Nanobody side chains at an acidic surface of an acyl carrier protein

The surface this nanobody covers is built from short helical stretches and the loops between them, and is rich in acidic side chains, with exposed backbone and a small hydrophobic patch among them. It belongs to an acyl carrier protein from an unclassified member of the Elusimicrobiota. All structures and outcomes described here are computed, and none has been checked by experiment.

Target sequence: MTREEIVEEVNKILAEQFELDPAGLKEPGTKLQEELGLDSLDAVDIVVTMEKKFGCRIQEAEAREIRTLNQLYDCINKLKNP

Starting nanobody: QVQLQESGGGLVQPGGSLRLSCAASGSIFDIYLSGWYRQTPGNQRELVATIRRNGYEQYADSLKGRFTISRENAENTVYLQMNSLKPEDTAIYYCKYRIFSTDEGSPDYWGQGTQVTVSS

Backbone model:
Amino acid sequence: MTREEIVEEVNKILAEQFELDPAGLKEPGTKLQEELGLDSLDAVDIVVTMEKKFGCRIQEAEAREIRTLNQLYDCINKLKNP
Amino acid sequence: QVQLQESGGGLVQPGGSLRLSCAASGSIFDIYLSGWYRQTPGNQRELVATIRRNGYEQYADSLKGRFTISRENAENTVYLQMNSLKPEDTAIYYCKYRIFSTDEGSPDYWGQGTQVTVSS
């Protein structure tokens, strides 16, 4: 998958399943907790959802480093395109 | 079984106010998102407002400043305060709770809807 395809799929999931405004997902530097209101339970749910969607495994240490949209995209891109 | 019951709808004059409430019957655990949606005939349900467990609120852009969502944590009740009501706010209003789960996805529970009618 290209990085652009990953970004589009991730943002679709965030808007549809996590009830986030698509307008708030346009900036890759957007902070998940501070700017989108996603807490630690949301983080677990997001990780599980992305693992199922992309058929990958996100380790706890990797998940803890994800704080922005761009970092979420980077994590999935690295796992899909090693 | 979990059921959500909306109340507080009705007929109101333009410029008026209503307060909707949504209470759950049954045992509900791990509610992490609550919200209000509305639907007019021939259209899809549209988001009105959501509130997350950590208190983060989100509103449809067209409704900012007129509607306020709030939650009573001890009672599993969510409220929608609607002020400065306009005829275009006439709709069936639905509450939704989303329950956190790692096993089955995050299931949604919907109310049956309450009618709000704004006319002179």
């Amino acid at each position: 998958m290209t990085r652009e395809e990953i970004v589009e799929e991730v943002n679709k999931i965030l808007a549809e399943q996590f009830e986030l405004d698509p307008a708030g997902l346009k900036e890759p530097g957007t902070k998940l907790q501070e700017e989108l209101g996603l807490d630690s339970l949301d983080a677990v749910d997001i990780v599980v959802t992305m693992e199922k969607k992309f058929g990958c495994r996100i380790q706890e240490a990797e998940a803890r480093e994800i704080r922005t949209l761009n970092q979420l995209y980077d994590c999935i891109n690295k796992l899909k395109n090693p | 079984q979990v059921q959500l019951q909306e109340s507080g709808g009705g007929l109101v004059q333009p410029g008026g106010s209503l307060r909707l409430s949504c209470a759950a019957s049954g045992s509900i655990f791990d509610i992490y998102l609550s919200g209000w949606y509305r639907q007019t005939p021939g259209n899809q349900r549209e988001l009105v407002a959501t509130i997350r467990r950590n208190g983060y609120e989100q509103y449809a852009d067209s409704l900012k400043g007129r509607f306020t969502i709030s939650r009573e944590n001890a009672e599993n009740t969510v409220y929608l305060q609607m002020n400065s009501l306009k005829p275009e706010d006439t709709a069936i209003y639905y509450c939704k709770y989303r329950i956190f789960s790692t096993d089955e996805g995050s299931p949604d529970y919907w109310g049956q809807g309450t009618q709000v009618t704004v006319s002179s």

Residues are numbered sequentially along each chain, not by an antibody scheme. In the starting model, the nanobody's CDR1 lies by the target's D42 and D45, CDR2 follows the target's E35 to D42, and CDR3 reaches the target's L41 and V44. All three loops and the framework meet the target's E19. Each design makes one or more swaps in the template, the best nanobody so far, and is compared with it.

The first design combines R52Y and R53Y in CDR2 with R98Y in CDR3, and predicted affinity decreases. In the template these arginines form salt bridges with the target's D42, D39 and E19, respectively. The variant cannot be placed reliably. Removing so much positive charge opposite an acidic surface is a likely cause, though the swaps cannot be judged separately.

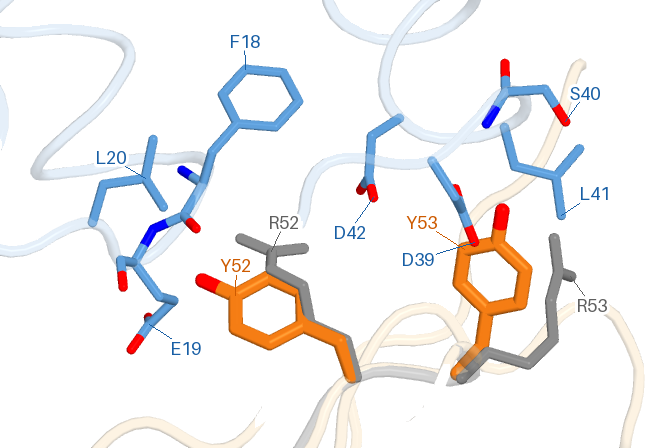
R52Y and R53Y laid onto the template's pose near the target's F18, D39 and D42, with old side chains gray, new ones orange and target residues blue. Throughout, dashed lines are the polar contacts of just the one model drawn; only those that persist from model to model count as bonds in the text.

With Y32T in CDR1, Y56F in CDR2 and T102F in CDR3, predicted affinity increases. Y32 lay against the target's D42 and hydrogen-bonded to D45, whereas T32 rests on L41. F56 gives up the tyrosine's hydrogen bond to the backbone of the target's E35 but covers E35, L36 and G37. T102 only grazed the target's V48, while F102 sits against V44. Better nonpolar contact may explain the gain, which belongs to the three swaps together. This design becomes the template.

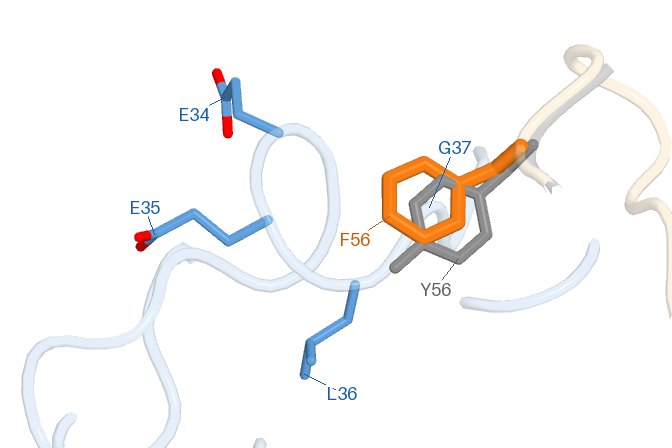
Y56F beside the target's E35, L36 and G37.

R52W and N54L in CDR2, made with D103Y in CDR3, bring a large decrease in predicted affinity. The template's R52 pairs with the target's D42 and hydrogen-bonds to the backbone of F18, its N54 bonds to the backbone of G37, and its D103 has no lasting contact. No dependable binding mode emerges, perhaps because bulky, mostly nonpolar groups cannot replace those polar links.

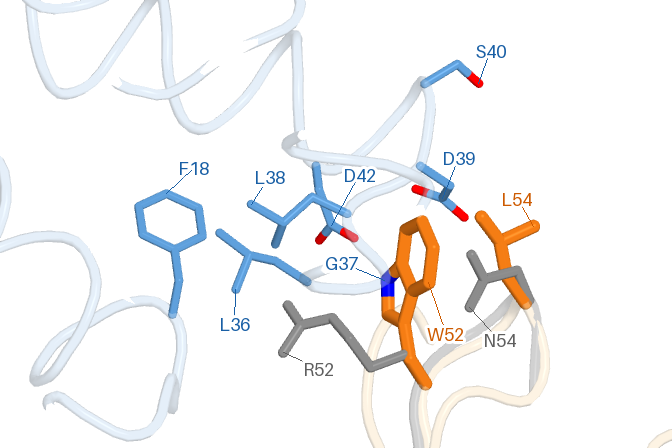
R52W and N54L laid onto the template's pose near the target's F18, G37 and D42.

The single CDR1 swap T32P sharply decreases predicted affinity. T32 lies against the target's L41, and with proline the model finds no convincing fit. Proline restricts the backbone and has no amide hydrogen, so it may distort the loop.

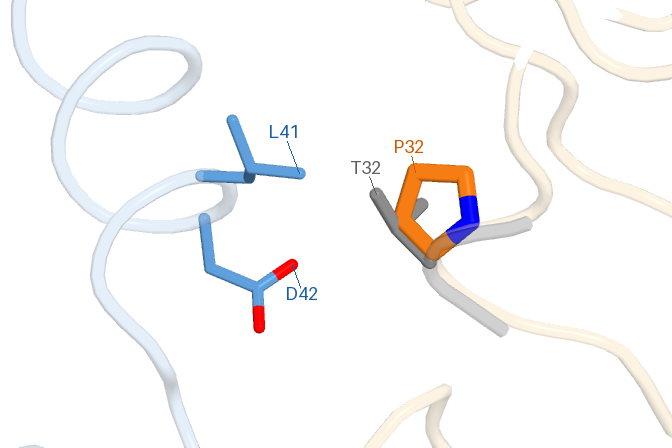
T32P near the target's L41 and D42.

T32D, at the same position, also gives a large decrease in predicted affinity. The threonine's contact with the target's L41 gives way to an uncertain placement. A carboxylate is a poor partner for leucine and would probably be repelled by the target's nearby D42.

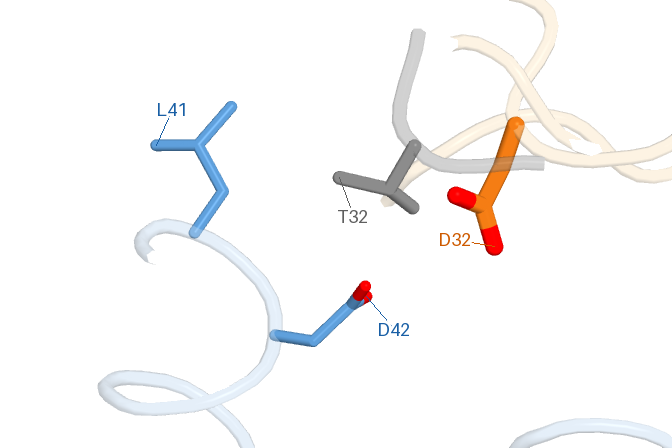
T32D near the target's L41 and D42.

Predicted affinity decreases with F100W in CDR3. F100 spans the target's L41, V44 and D45, but W100 keeps only L41. The larger ring appears unable to settle into the same space, so added bulk yields less contact.

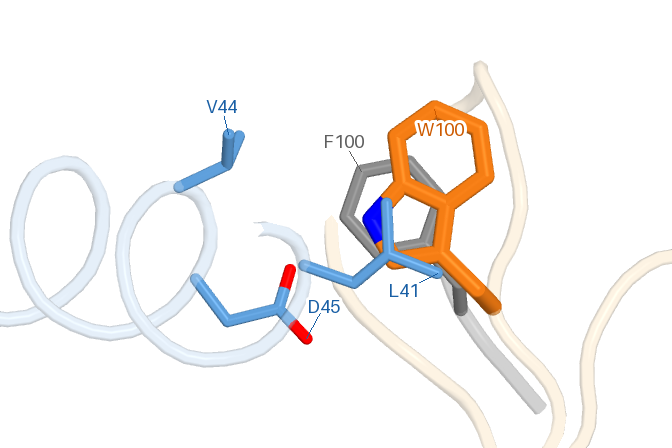
F100W with the target's L41, V44 and D45.

The next design carries T32I, N54K and R98K, one in each CDR, and its predicted affinity decreases. I32 only brushes the target's L41, D42 and D45. K54 lies against the target's D39 but lacks the asparagine's hydrogen bond to G37, and the nanobody's R53 loses its close packing with D39. K98 keeps the bond to the backbone of the target's Q17 but not the salt bridge to E19. Any of these losses could contribute; preserving a charge does not guarantee preserving its contacts.

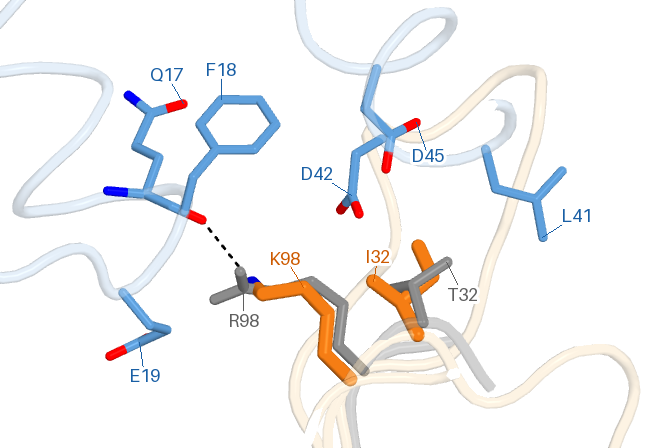
R98K and T32I with the target's Q17, E19, L41 and D45.

For F100D, the decrease in predicted affinity is large. The ring that covered the target's L41, V44 and D45 is gone, and the complex is no longer modelled with confidence. Aspartate presumably both uncovers the hydrophobic patch and repels D45.

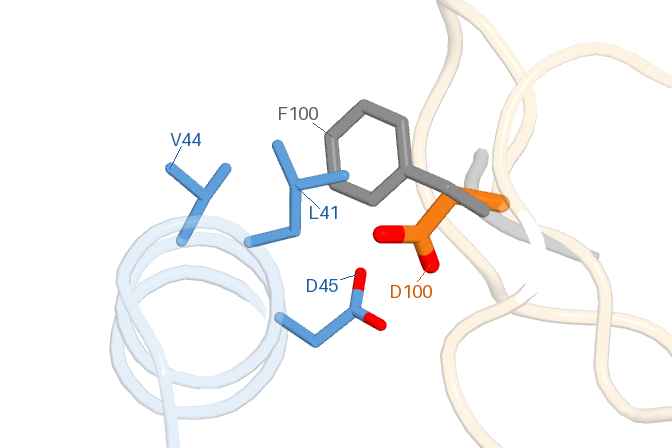
F100D laid onto the template's pose by the target's L41, V44 and D45.

S101R in CDR3 leaves predicted affinity essentially unchanged. Serine and arginine alike make only glancing contact with the target's D45. Extra positive charge seems to offer little where it forms no salt bridge, and the template keeps S101.

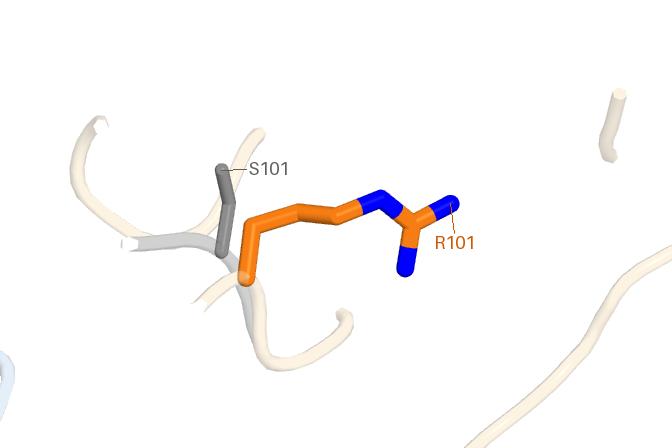
S101R, with no target residue near enough to be drawn.

When R52Y and N54Y in CDR2 are joined by E104T in CDR3, predicted affinity decreases steeply. The swaps remove the side chains that engage the target's F18, D42 and G37, along with a glutamate at the fringe of the target's K52. The variant has no trustworthy pose. Disruption of CDR2 is a plausible reason, but the three effects are confounded.

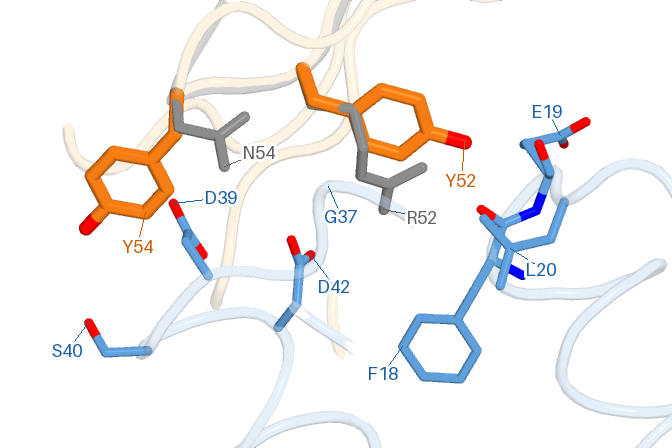
N54Y and R52Y laid onto the template's pose near the target's F18, G37 and D42.

Three CDR3 swaps, F100L, D103S and E104V, together produce a large decrease in predicted affinity. Of the original residues, only F100 has substantial contacts, with the target's L41, V44 and D45; D103 has no stable partner and E104 just skims the target's K52. With the variant's placement unresolved, the contacts do not reveal which swap is responsible.

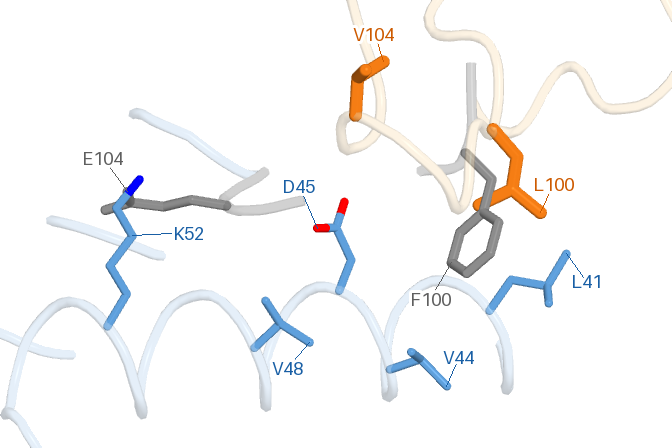
F100L and E104V with the target's L41, V44, V48 and K52.

R52Y on its own decreases predicted affinity by a wide margin. R52 bonds to the backbone of the target's F18, leans on G37 and pairs with D42, while the tyrosine variant finds no secure position. This swap isolates the arginine's importance, which probably comes from combining reach, hydrogen-bond donors and positive charge. It may also account for much of the loss in the earlier designs that replace R52.

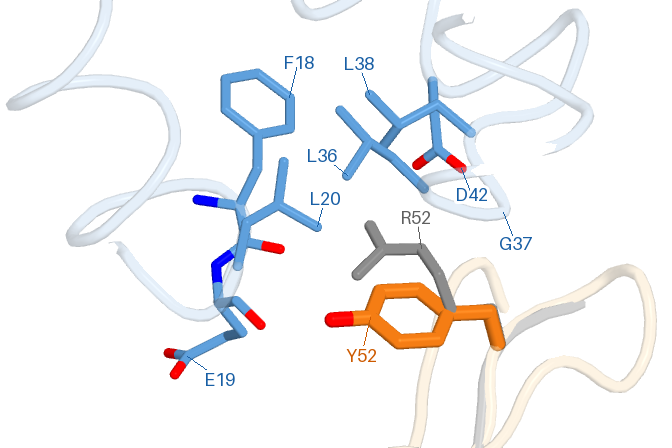
R52Y laid onto the template's pose among the target's F18, G37, L38 and D42.

Under the CDR2 swap N54S, predicted affinity increases. Serine retains the hydrogen bond to the backbone of the target's G37 with a shorter side chain. Elsewhere in the nanobody, R52 shifts from the target's G37 to L38, and R98 trades its salt bridge with E19 for one with D45. The smaller residue may let the interface settle more closely, and S54 enters the template.

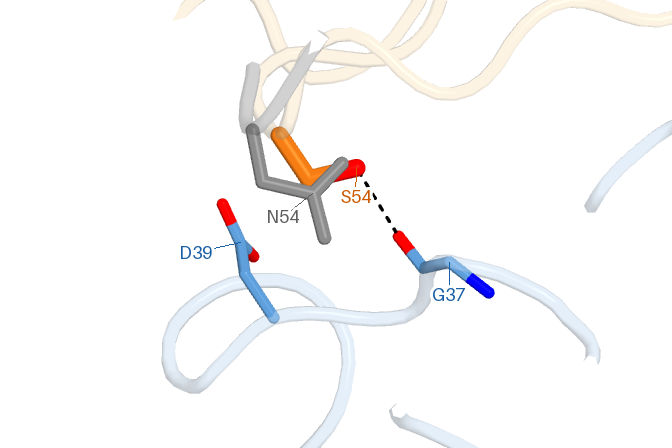
N54S beside the target's G37 and D39.

Q58R, also in CDR2, increases predicted affinity. Glutamine hydrogen-bonded to the backbone of the target's E19 and D21; arginine keeps the E19 bond and still lies against D21. The contacts alone do not explain the gain, and no new salt bridge appears, though a positive charge may suit this acidic loop. R58 is carried forward.

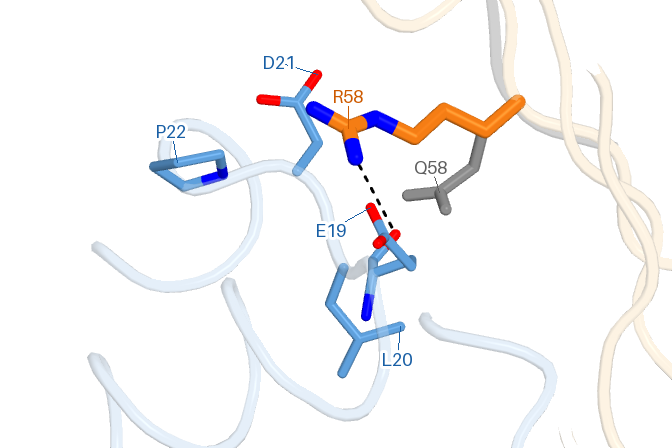
Q58R along the target's E19, L20, D21 and P22.

Combining D30N in CDR1 with F100L and D103S in CDR3 makes no clear difference to predicted affinity. N30 has a weaker hold on the target's L41 than D30, L100 keeps V44 and D45 but releases L41, and S103 stays clear of the target. The nanobody's T50 gains contact with the target's E19, while R98 loses its bond to Q17. The template stays as it is. Leucine can evidently serve at position 100, which casts suspicion on E104V in the earlier CDR3 triple, although the template and the swap at position 30 also differ.

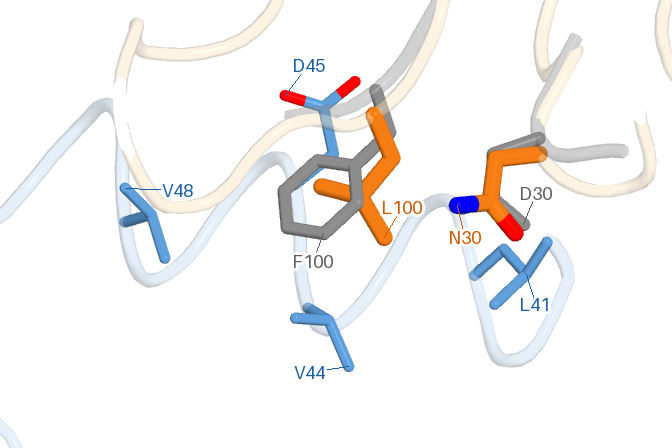
F100L and D30N with the target's L41, V44, D45 and V48.

A decrease in predicted affinity follows R53Y in CDR2. R53 forms a salt bridge with the target's D39 and lies across D39 and L41, whereas tyrosine hardly reaches D39. New contacts appear from the nanobody's T50, R98 and F102 to the target's E19, T49 and K52, respectively, but apparently do not make up for the lost arginine.

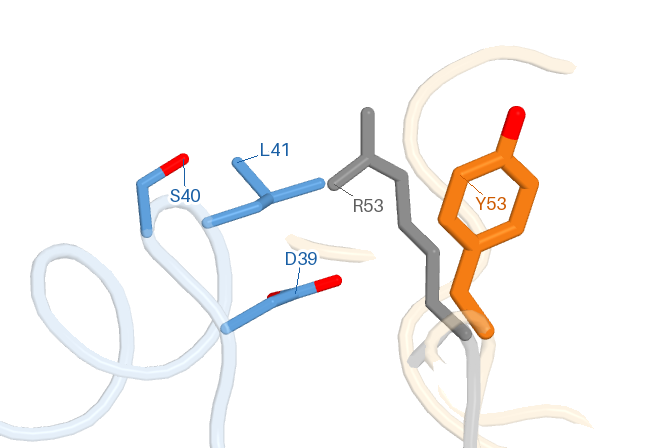
R53Y near the target's D39, S40 and L41.

With D30N and F100L now accompanied by S106G in CDR3, predicted affinity decreases. N30 again only grazes the target's L41, and L100 touches L41 and D45 but not V44. Glycine loses the serine's hydrogen bond to the target's D45, while the nanobody's R52 regains contact with G37. Since the other two swaps were tolerated alongside D103S, S106G is the likeliest cause, though it is not tested alone.

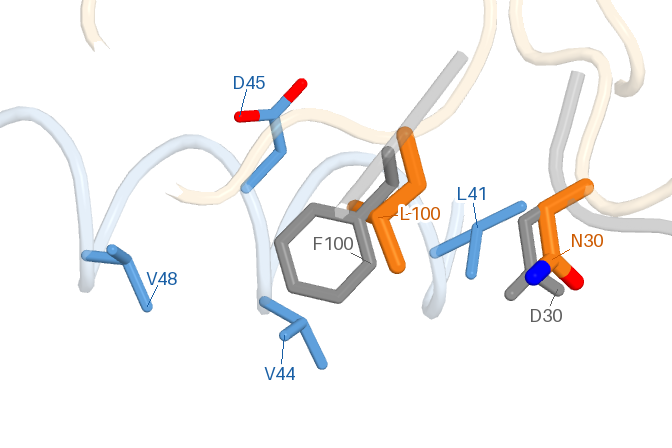
F100L and D30N near the target's L41, V44 and D45.

The best design overall carries Y32T, N54S, Y56F, Q58R and T102F. Its interface is modelled with confidence, and its predicted affinity is far above that of the starting nanobody.

Final nanobody: QVQLQESGGGLVQPGGSLRLSCAASGSIFDITLSGWYRQTPGNQRELVATIRRSGFERYADSLKGRFTISRENAENTVYLQMNSLKPEDTAIYYCKYRIFSFDEGSPDYWGQGTQVTVSS

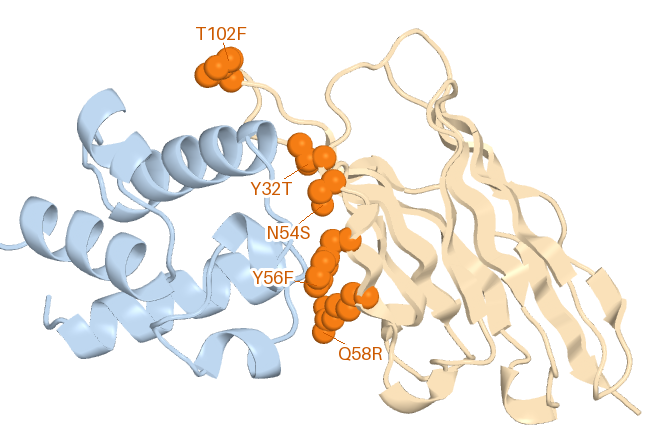
The whole final complex, with the target pale blue, the nanobody pale orange and the side chains that differ from the start as orange spheres.

For this target, the predictions favor positive side chains placed where they meet its acids. The clearest cases are the nanobody's R52, opposite D42, and R53, opposite D39, with R58 helping beside D21. The nanobody's K96 and Y37 engage E19, and R98 and S106 engage D45, though none of these four is tested singly. Along the target's E35 to G37, the preferred design has a small hydrogen-bonding residue at position 54 and phenylalanine at 56. Over the target's L41, V44 and V48, it has threonine at 32 and phenylalanines at 100 and 102, with leucine tolerated at 100 in one combination. The predictions argue against aromatic replacements for R52 or R53, aspartate at 32 or 100, proline at 32 and tryptophan at 100, and they show no benefit from arginine at the peripheral position 101.